# Side-chain swaps in a nanobody against a DUF2199 protein

The target is a DUF2199 domain-containing protein from Labilithrix.

Target sequence: MAFRCTACDADHEALPDLGMRAPDPYLAVPEDERAARTTFSEDRCTVEDDDGVHYFVRGVLYIPIHGQDEPFGLGVWVSQSRTNYERYERNEDMEPTFGWLVNRIGHYAEDTLLLKTRVHFHGGTSRPTFELEPTAHPLALDQRCGISLARAWEIVHRYLPN

Starting nanobody, numbered sequentially along its chain: QVQLVESGGGLVQAGDSLRLACAASGITSDIKSMGWFRQAPGKEREYIARIYWLFAIPYYADSVKGRYTISRDNAKNTAYLQMNSLKPEDTANYYCAAQTPDSPPGSDDSFDYWGQGTQVTVSS

Co-folded model of the target and the binder:
Amino acid sequence: MAFRCTACDADHEALPDLGMRAPDPYLAVPEDERAARTTFSEDRCTVEDDDGVHYFVRGVLYIPIHGQDEPFGLGVWVSQSRTNYERYERNEDMEPTFGWLVNRIGHYAEDTLLLKTRVHFHGGTSRPTFELEPTAHPLALDQRCGISLARAWEIVHRYLPN
Amino acid sequence: QVQLVESGGGLVQAGDSLRLACAASGITSDIKSMGWFRQAPGKEREYIARIYWLFAIPYYADSVKGRYTISRDNAKNTAYLQMNSLKPEDTANYYCAAQTPDSPPGSDDSFDYWGQGTQVTVSS
Repeated sequence: MAFRCTACDADHEALPDLGMRAPDPYLAVPEDERAARTTFSEDRCTVEDDDGVHYFVRGVLYIPIHGQDEPFGLGVWVSQSRTNYERYERNEDMEPTFGWLVNRIGHYAEDTLLLKTRVHFHGGTSRPTFELEPTAHPLALDQRCGISLARAWEIVHRYLPN
Repeated sequence: QVQLVESGGGLVQAGDSLRLACAASGITSDIKSMGWFRQAPGKEREYIARIYWLFAIPYYADSVKGRYTISRDNAKNTAYLQMNSLKPEDTANYYCAAQTPDSPPGSDDSFDYWGQGTQVTVSS
């Protein structure tokens, strides 16, 4: 059955984009403390705690889909150093950086928090992309090996009730 | 190589609060998360809560959601479990556990180190 995204009017076999709204460290801050302790936008976030300020950026973790030209994309958040966060904020040219994945992705039984990523910046208004360290973690295996279209729809249906 | 010592247990009345602490010592530099489990007599060990160390990200089992708070003090290598509105059903031996990023075969979520436990008894 073909699927059409009513928001973007994309082709009727395209999977919808999925994305985490915020980094888990942001969600862990009580709502009445967020104004004092955080900054938050569509693509950047800071969180202050007793250890200092932590910096997060949003980007896409792409997973190949067997037999499809378009990959499955997950909008997720990773950490950055202060220096790299500020360079990104200024839209500087950047070599790949390191980031900790800071979302727990619920359709994986094995915990995805603090998986190591290589962060690729693409300049302009393009969002960063994330490459997981090649471990045996199921998410890392999926990114390296791809997933079936059926598996991609299972994931979508956990987040978009039909 | 990591040693965990729980403290703060004891006898309290229903409705009281209690704060458990778990101090980590030894080679603690790579602790990924610390967690709390409990075991009542004749029952299986039950997961309660976990805190991911680097960014202090907490998670809770449904059985304690809203009543327990996990936190950590990075300078002291100590995790805390604040337990509020205690019930007789919370009576158990409470164990601290620590996960490092070592890659044992077949599990990313296993805890590598365990404390000896601290008893919490809640009287009605």

All structures and binding outcomes here are computed, not measured.

## Isoleucine in place of Lys32, tyrosine in place of Leu54

Binder Lys32 rests on target Leu114, and binder Leu54 on target Trp100 and Leu114. These swaps are expected to weaken binding greatly. No reliable pose emerges, so the cause stays open.

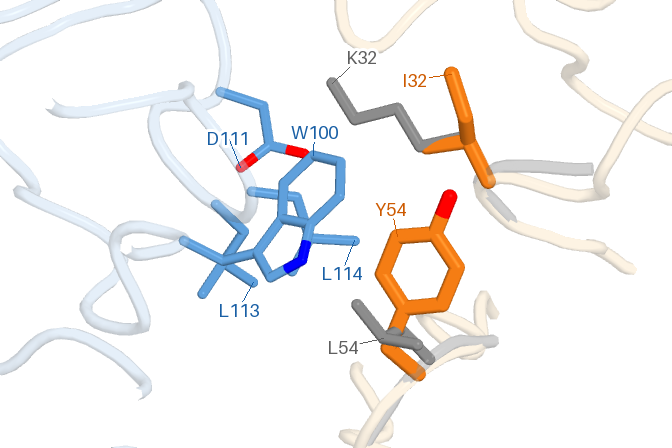
Tyr54 and Ile32 (orange) overlaid on the earlier pose, with old side chains gray and target Trp100 and Leu114 blue. Throughout, dashed lines are the polar contacts of just the one model drawn; only those that persist from model to model count as bonds in the text.

## Phenylalanine in place of Leu54, valine in place of Asp108

Binder Leu54 touches target Trp100 and Leu114, while binder Asp108 grazes target Glu110. This candidate is likely a far poorer binder than the incumbent, still the starting design. Phe54 keeps only target Trp100, and Val108 has no steady partner. Lost packing or lost charge could be responsible.

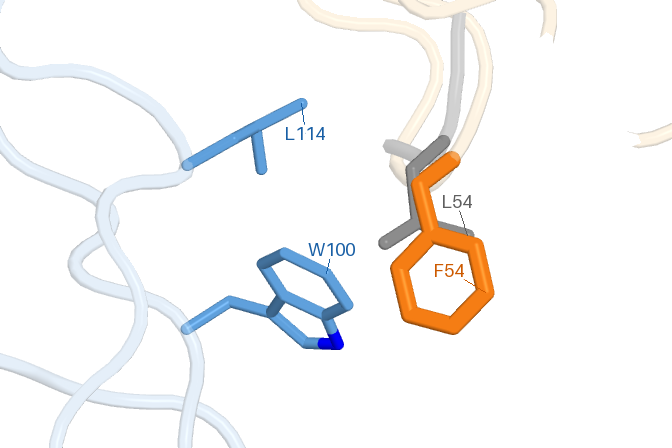
Phenylalanine in place of Leu54, beside target Trp100 and Leu114.

## Serine in place of Ala56, threonine in place of Tyr59, methionine in place of Pro101

Binder Ala56 grazes target Ala28, binder Tyr59 meets target Arg104, and binder Pro101 lacks steady contact. Predicted engagement intensifies, and this candidate becomes the incumbent. Ser56 hydrogen-bonds to target Asp49, and Met101 reaches target Trp100. Either gain may outweigh the contact Thr59 gives up.

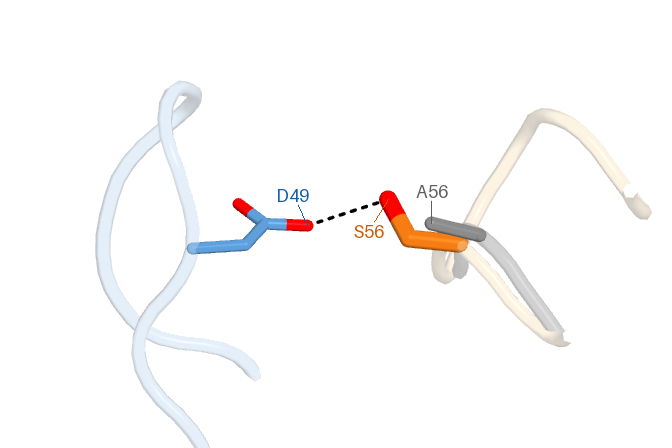
Serine in place of Ala56, beside target Asp49.

## Isoleucine, glutamine and two glycines in place of Tyr52, Phe55, Pro105 and Asp109

Binder Phe55 nestles among target Pro25, His54, Phe56, Ser79, Trp100, Val102 and Leu114. Binder Tyr52 hydrogen-bonds to target Asp111, which lies near binder Asp109, and binder Pro105 grazes target Ala136. The swaps are expected to weaken binding sharply. No dependable pose results, but polar glutamine plausibly suits that largely hydrophobic pocket poorly.

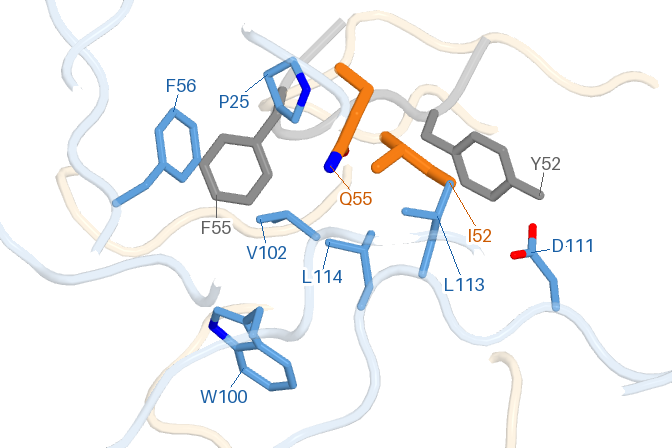
Swaps to Gln55 and Ile52, with target Phe56, Trp100 and Asp111.

## Lysine in place of Leu54, phenylalanine in place of Ile57

Binder Leu54 contacts target Trp100 and Leu114, and binder Ile57 contacts target Asp24, Pro25 and Leu113. This candidate is likely a better binder than the incumbent, and replaces it. Lys54 retains target Trp100 and Phe57 keeps the same neighbours, though binder Ser56 loses its hydrogen bond. The ring may fill its site better, or lysine may suit the acidic surroundings.

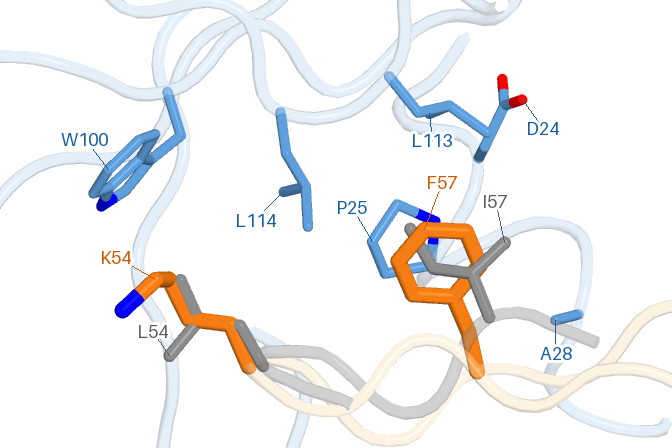
Swaps to Phe57 and Lys54, with target Pro25, Trp100 and Leu113.

## Valine in place of Tyr52, tyrosine in place of Thr59

Binder Tyr52 touches target Asp111 and Leu113, while binder Thr59 has no steady partner. Predicted engagement persists about unchanged, and the incumbent stays. Val52 meets target Leu114, while Tyr59 covers target Leu113 and hydrogen-bonds to target Asp24, perhaps offsetting the old tyrosine's loss.

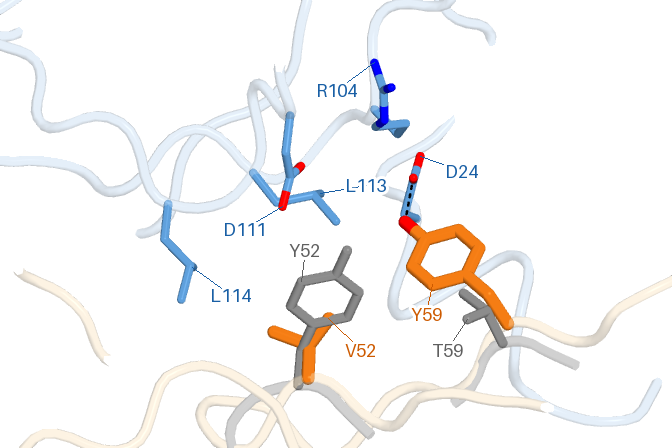
Swaps to Val52 and Tyr59, with target Asp24, Leu113 and Leu114.

## Tyrosine, valine, isoleucine and phenylalanine in place of Lys32, Lys54, Phe57 and Met101

Binder Lys32 now forms a salt bridge with target Asp111. Binder Lys54 and Met101 touch target Trp100, and binder Phe57 covers target Pro25. These swaps are expected to weaken binding greatly. The pose shifts, and the binder loses salt bridges from positions 32 and 108, which may explain the decline.

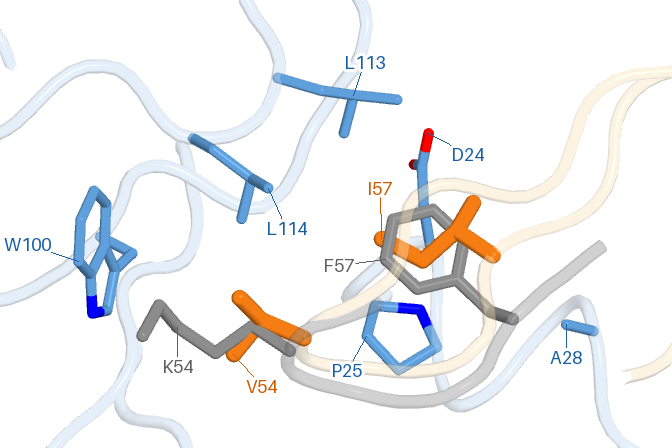
Swaps to Ile57 and Val54, with target Pro25, Trp100 and Leu114.

## Asparagine in place of Tyr52, tyrosine in place of Ser56

Binder Tyr52 hydrogen-bonds to target Asp111, and binder Ser56 lies against target Asp49. The result is likely a far poorer binder than the incumbent. Without a trustworthy pose, crowding by Tyr56 is only a guess.

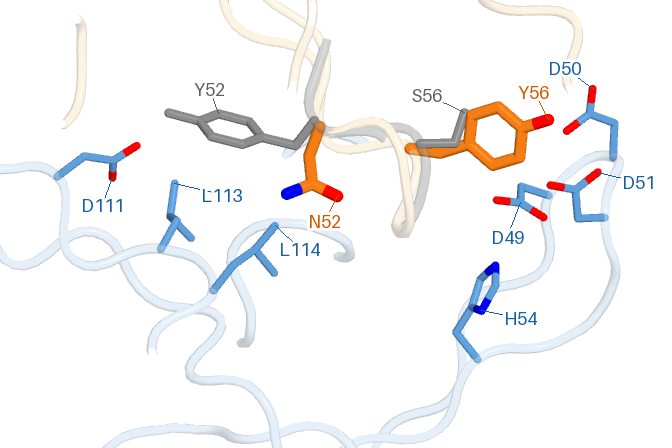
Tyr56 and Asn52 overlaid on the earlier pose, with target Asp49 and Asp111.

## Valines in place of Tyr52 and Phe55

Binder Tyr52 touches target Asp111 and Leu113, and binder Phe55 fills the hydrophobic pocket. Predicted engagement wanes steeply, leaving no reliable pose. Since Val52 is tolerated alongside Tyr59, suspicion falls on Val55, probably too small for the pocket.

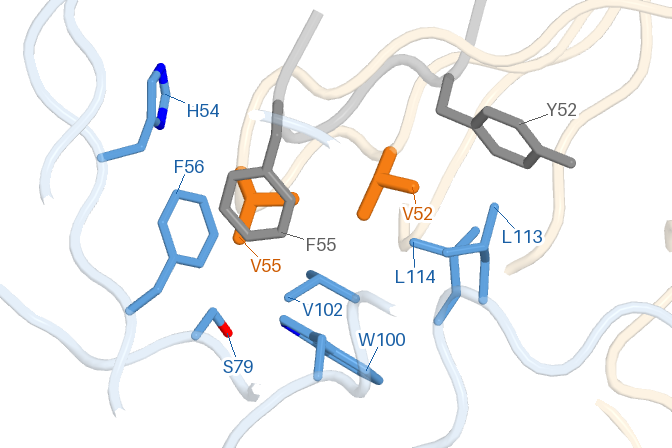
Swaps to Val55 and Val52, with target Phe56, Trp100 and Leu114.

## Valine, tyrosine, serine and tyrosine in place of Tyr52, Thr59, Asp102 and Asp109

Of these binder residues, only Tyr52 has steady contacts, with target Asp111 and Leu113. The swaps are expected to improve binding, and all are carried forward. Val52 again meets target Leu114, and Tyr59 target Asp24 and Leu113. That pair alone is neutral, which points to Ser102, Tyr109 or both. Neither makes steady contact, but shedding negative charge may help against an acidic surface.

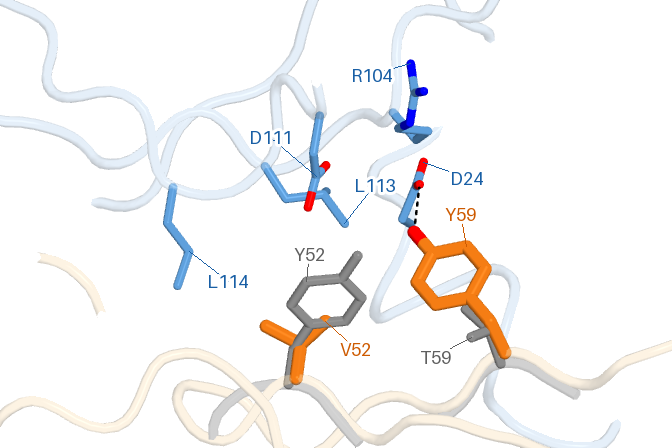
Swaps to Val52 and Tyr59, with target Asp24, Asp111 and Leu114.

## Arginine, serine, glycine and proline in place of Phe55, Pro105, Ser107 and Asp108

In the binder, Phe55 occupies the pocket, Pro105 touches target Glu110 and His137, Ser107 grazes target Ala109 and Asp111, and Asp108 pairs with target Arg104. This candidate is likely a far poorer binder than the incumbent. Its placement is uncertain, though burying arginine's charge would probably be costly.

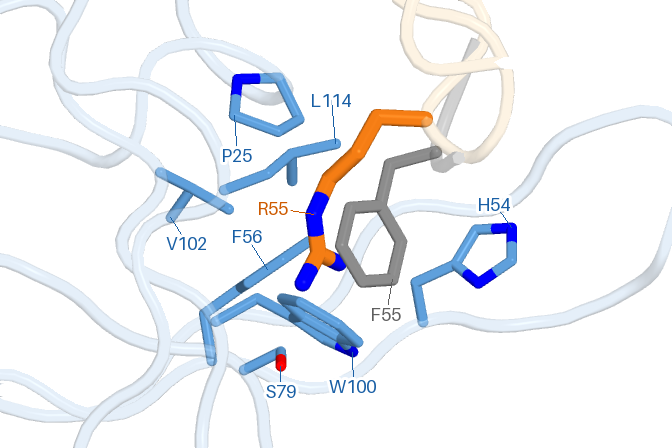
Arg55 overlaid on the earlier pose, with target Phe56, Trp100 and Val102.

## Isoleucine in place of Val52, glutamine in place of Phe55, tyrosine in place of Phe57

Binder Val52 and pocket-filling Phe55 share target Leu114, while binder Phe57 covers target Asp24, Pro25 and Leu113. Modelled engagement wanes sharply. No convincing pose appears, and glutamine in the pocket is again a suspect.

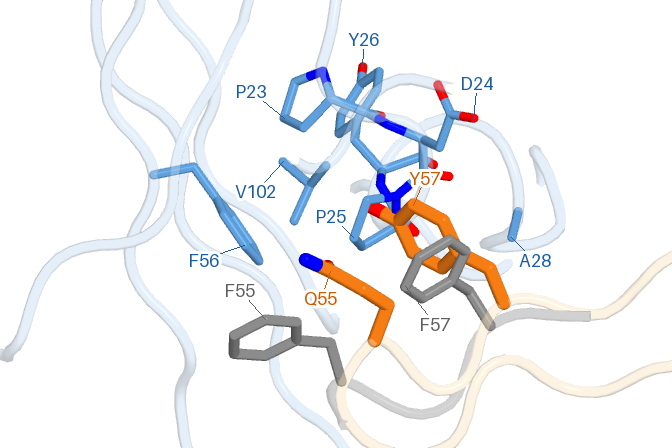
Gln55 and Tyr57 overlaid on the earlier pose, with target Pro25 and Phe56.

## Proline in place of Lys54, serine in place of Asp108

Binder Lys54 lies on target Trp100 and Leu114, and binder Asp108 forms a salt bridge with target Arg104. The swaps are expected to weaken binding greatly. Pro54 loses target Trp100, and Ser108 merely brushes target Arg104 and Asp111. Both losses may matter.

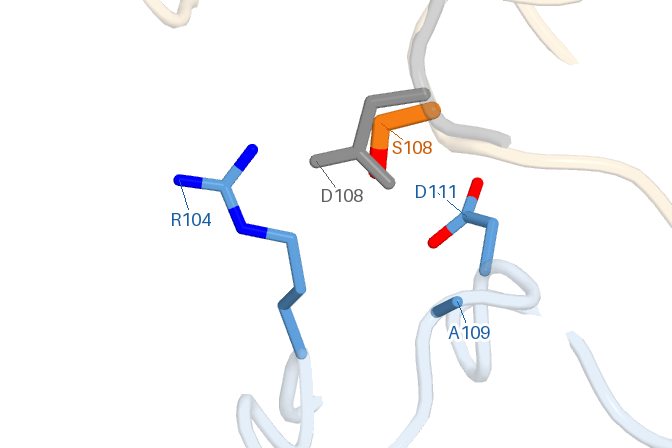
Serine in place of Asp108, with target Arg104, Ala109 and Asp111.

## Leucine, glycine, alanine and asparagine in place of Val52, Pro105, Gly106 and Ser107

In the binder, Val52 meets target Leu114, Pro105 meets target Glu110 and His137, Gly106 shares a backbone hydrogen bond with target Asp111, and Ser107 grazes target Ala109. This is likely a far poorer binder than the incumbent. Leu52 adds target Leu113, but the three new CDR3 residues only skim the surface, suggesting that the loop has lost its fit.

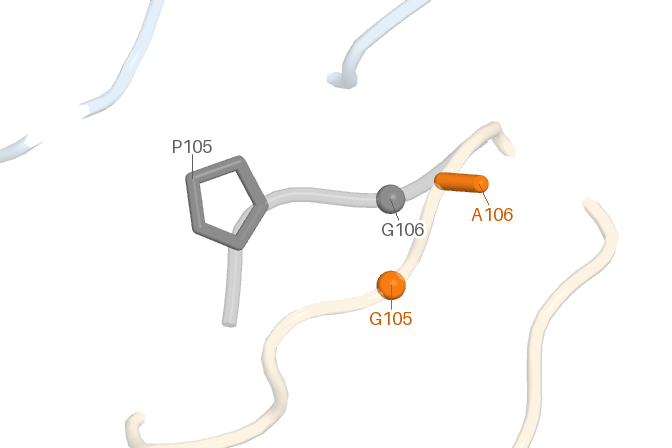
Swaps to Gly105 and Ala106, with the old binder overlaid on the new pose.

## Tyrosine in place of Lys32, isoleucine in place of Phe57

Binder Lys32 bonds to target Asp111 and the backbone of target Leu113, and binder Phe57 covers target Asp24, Pro25 and Leu113. Predicted engagement wanes greatly. Ile57 keeps those neighbours, but Tyr32 trades the salt bridge for a hydrogen bond, and binder Pro105 loses its packing. The missing positive charge may contribute.

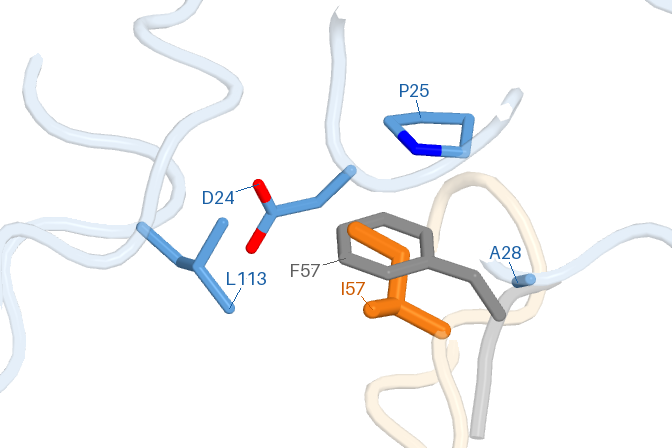
Isoleucine in place of Phe57, with target Asp24, Pro25 and Leu113.

## Tyrosine in place of Phe55, arginine in place of Pro58

Binder Phe55 sits in the pocket, and binder Pro58 against target Ala28. The swaps are expected to weaken binding severely. With no dependable pose, a buried hydroxyl and a loosened loop both remain possible causes.

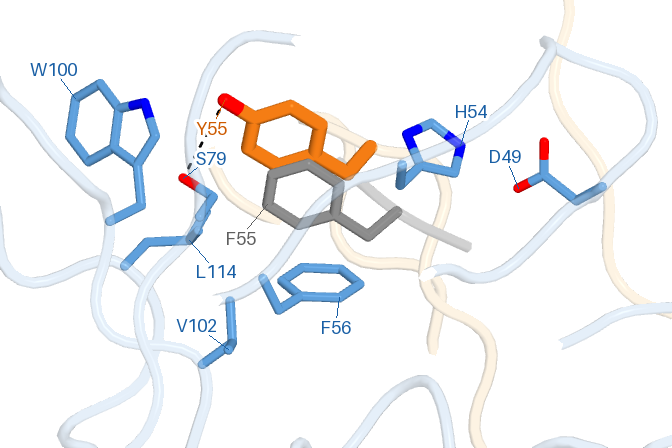
Tyrosine in place of Phe55, with target Phe56, Ser79 and Trp100.

## Tryptophan in place of Lys32, tyrosine in place of Phe57, glutamate in place of Pro105

Binder Lys32 pairs with target Asp111, binder Phe57 covers target Pro25, and binder Pro105 touches target Glu110 and His137. This candidate is likely a far poorer binder than the incumbent. No pose is reliable, but removing lysine and adding glutamate plausibly suits this acidic loop badly.

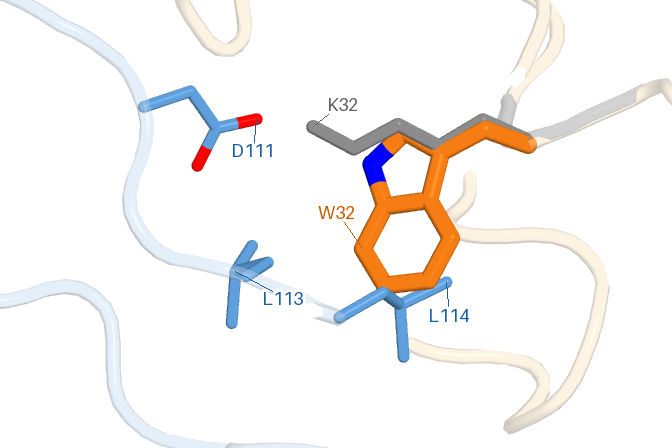
Trp32 overlaid on the earlier pose, with target Asp111, Leu113 and Leu114.

## What the predictions favor

The best design is predicted to bind far better than the start. It carries Val52, Lys54, Ser56, Phe57, Met101, Ser102 and Tyr109, with the original Tyr59 restored.

Final sequence: QVQLVESGGGLVQAGDSLRLACAASGITSDIKSMGWFRQAPGKEREYIARIVWKFSFPYYADSVKGRYTISRDNAKNTAYLQMNSLKPEDTANYYCAAQTMSSPPGSDYSFDYWGQGTQVTVSS

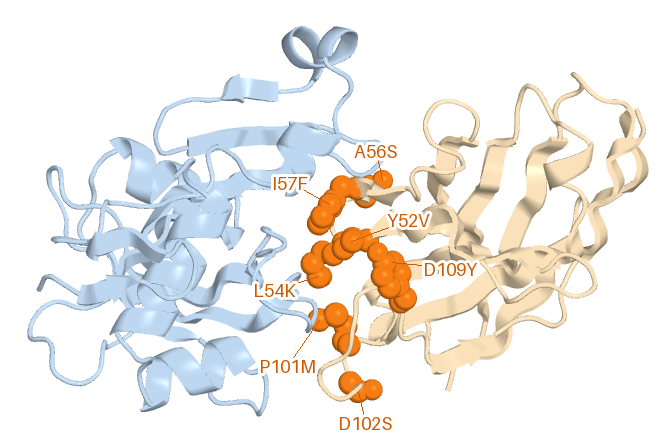
The final complex, with the target pale blue, the binder pale orange and changed side chains as orange spheres.

The predictions favor phenylalanine at binder position 55, in the pocket lined by target Phe56, Trp100, Val102 and Leu114. Around it, they favor aromatic rings at binder positions 57 and 59 against target Asp24 and Leu113, compact valine at binder position 52, and long, flexible side chains at binder positions 54 and 101 over target Trp100.

The favored polar contacts pair binder Lys32 and Arg50 with target Asp111, binder Asp108 with target Arg104, and binder Arg72 and Asn74 with target Asp51. Binder Pro105 and Gly106 appear to seat CDR3.

The predictions discourage replacing Phe55, breaking salt bridges, disturbing that proline and glycine, or keeping both unpaired aspartates at binder positions 102 and 109. Because every candidate combines swaps, each single-position preference remains an inference.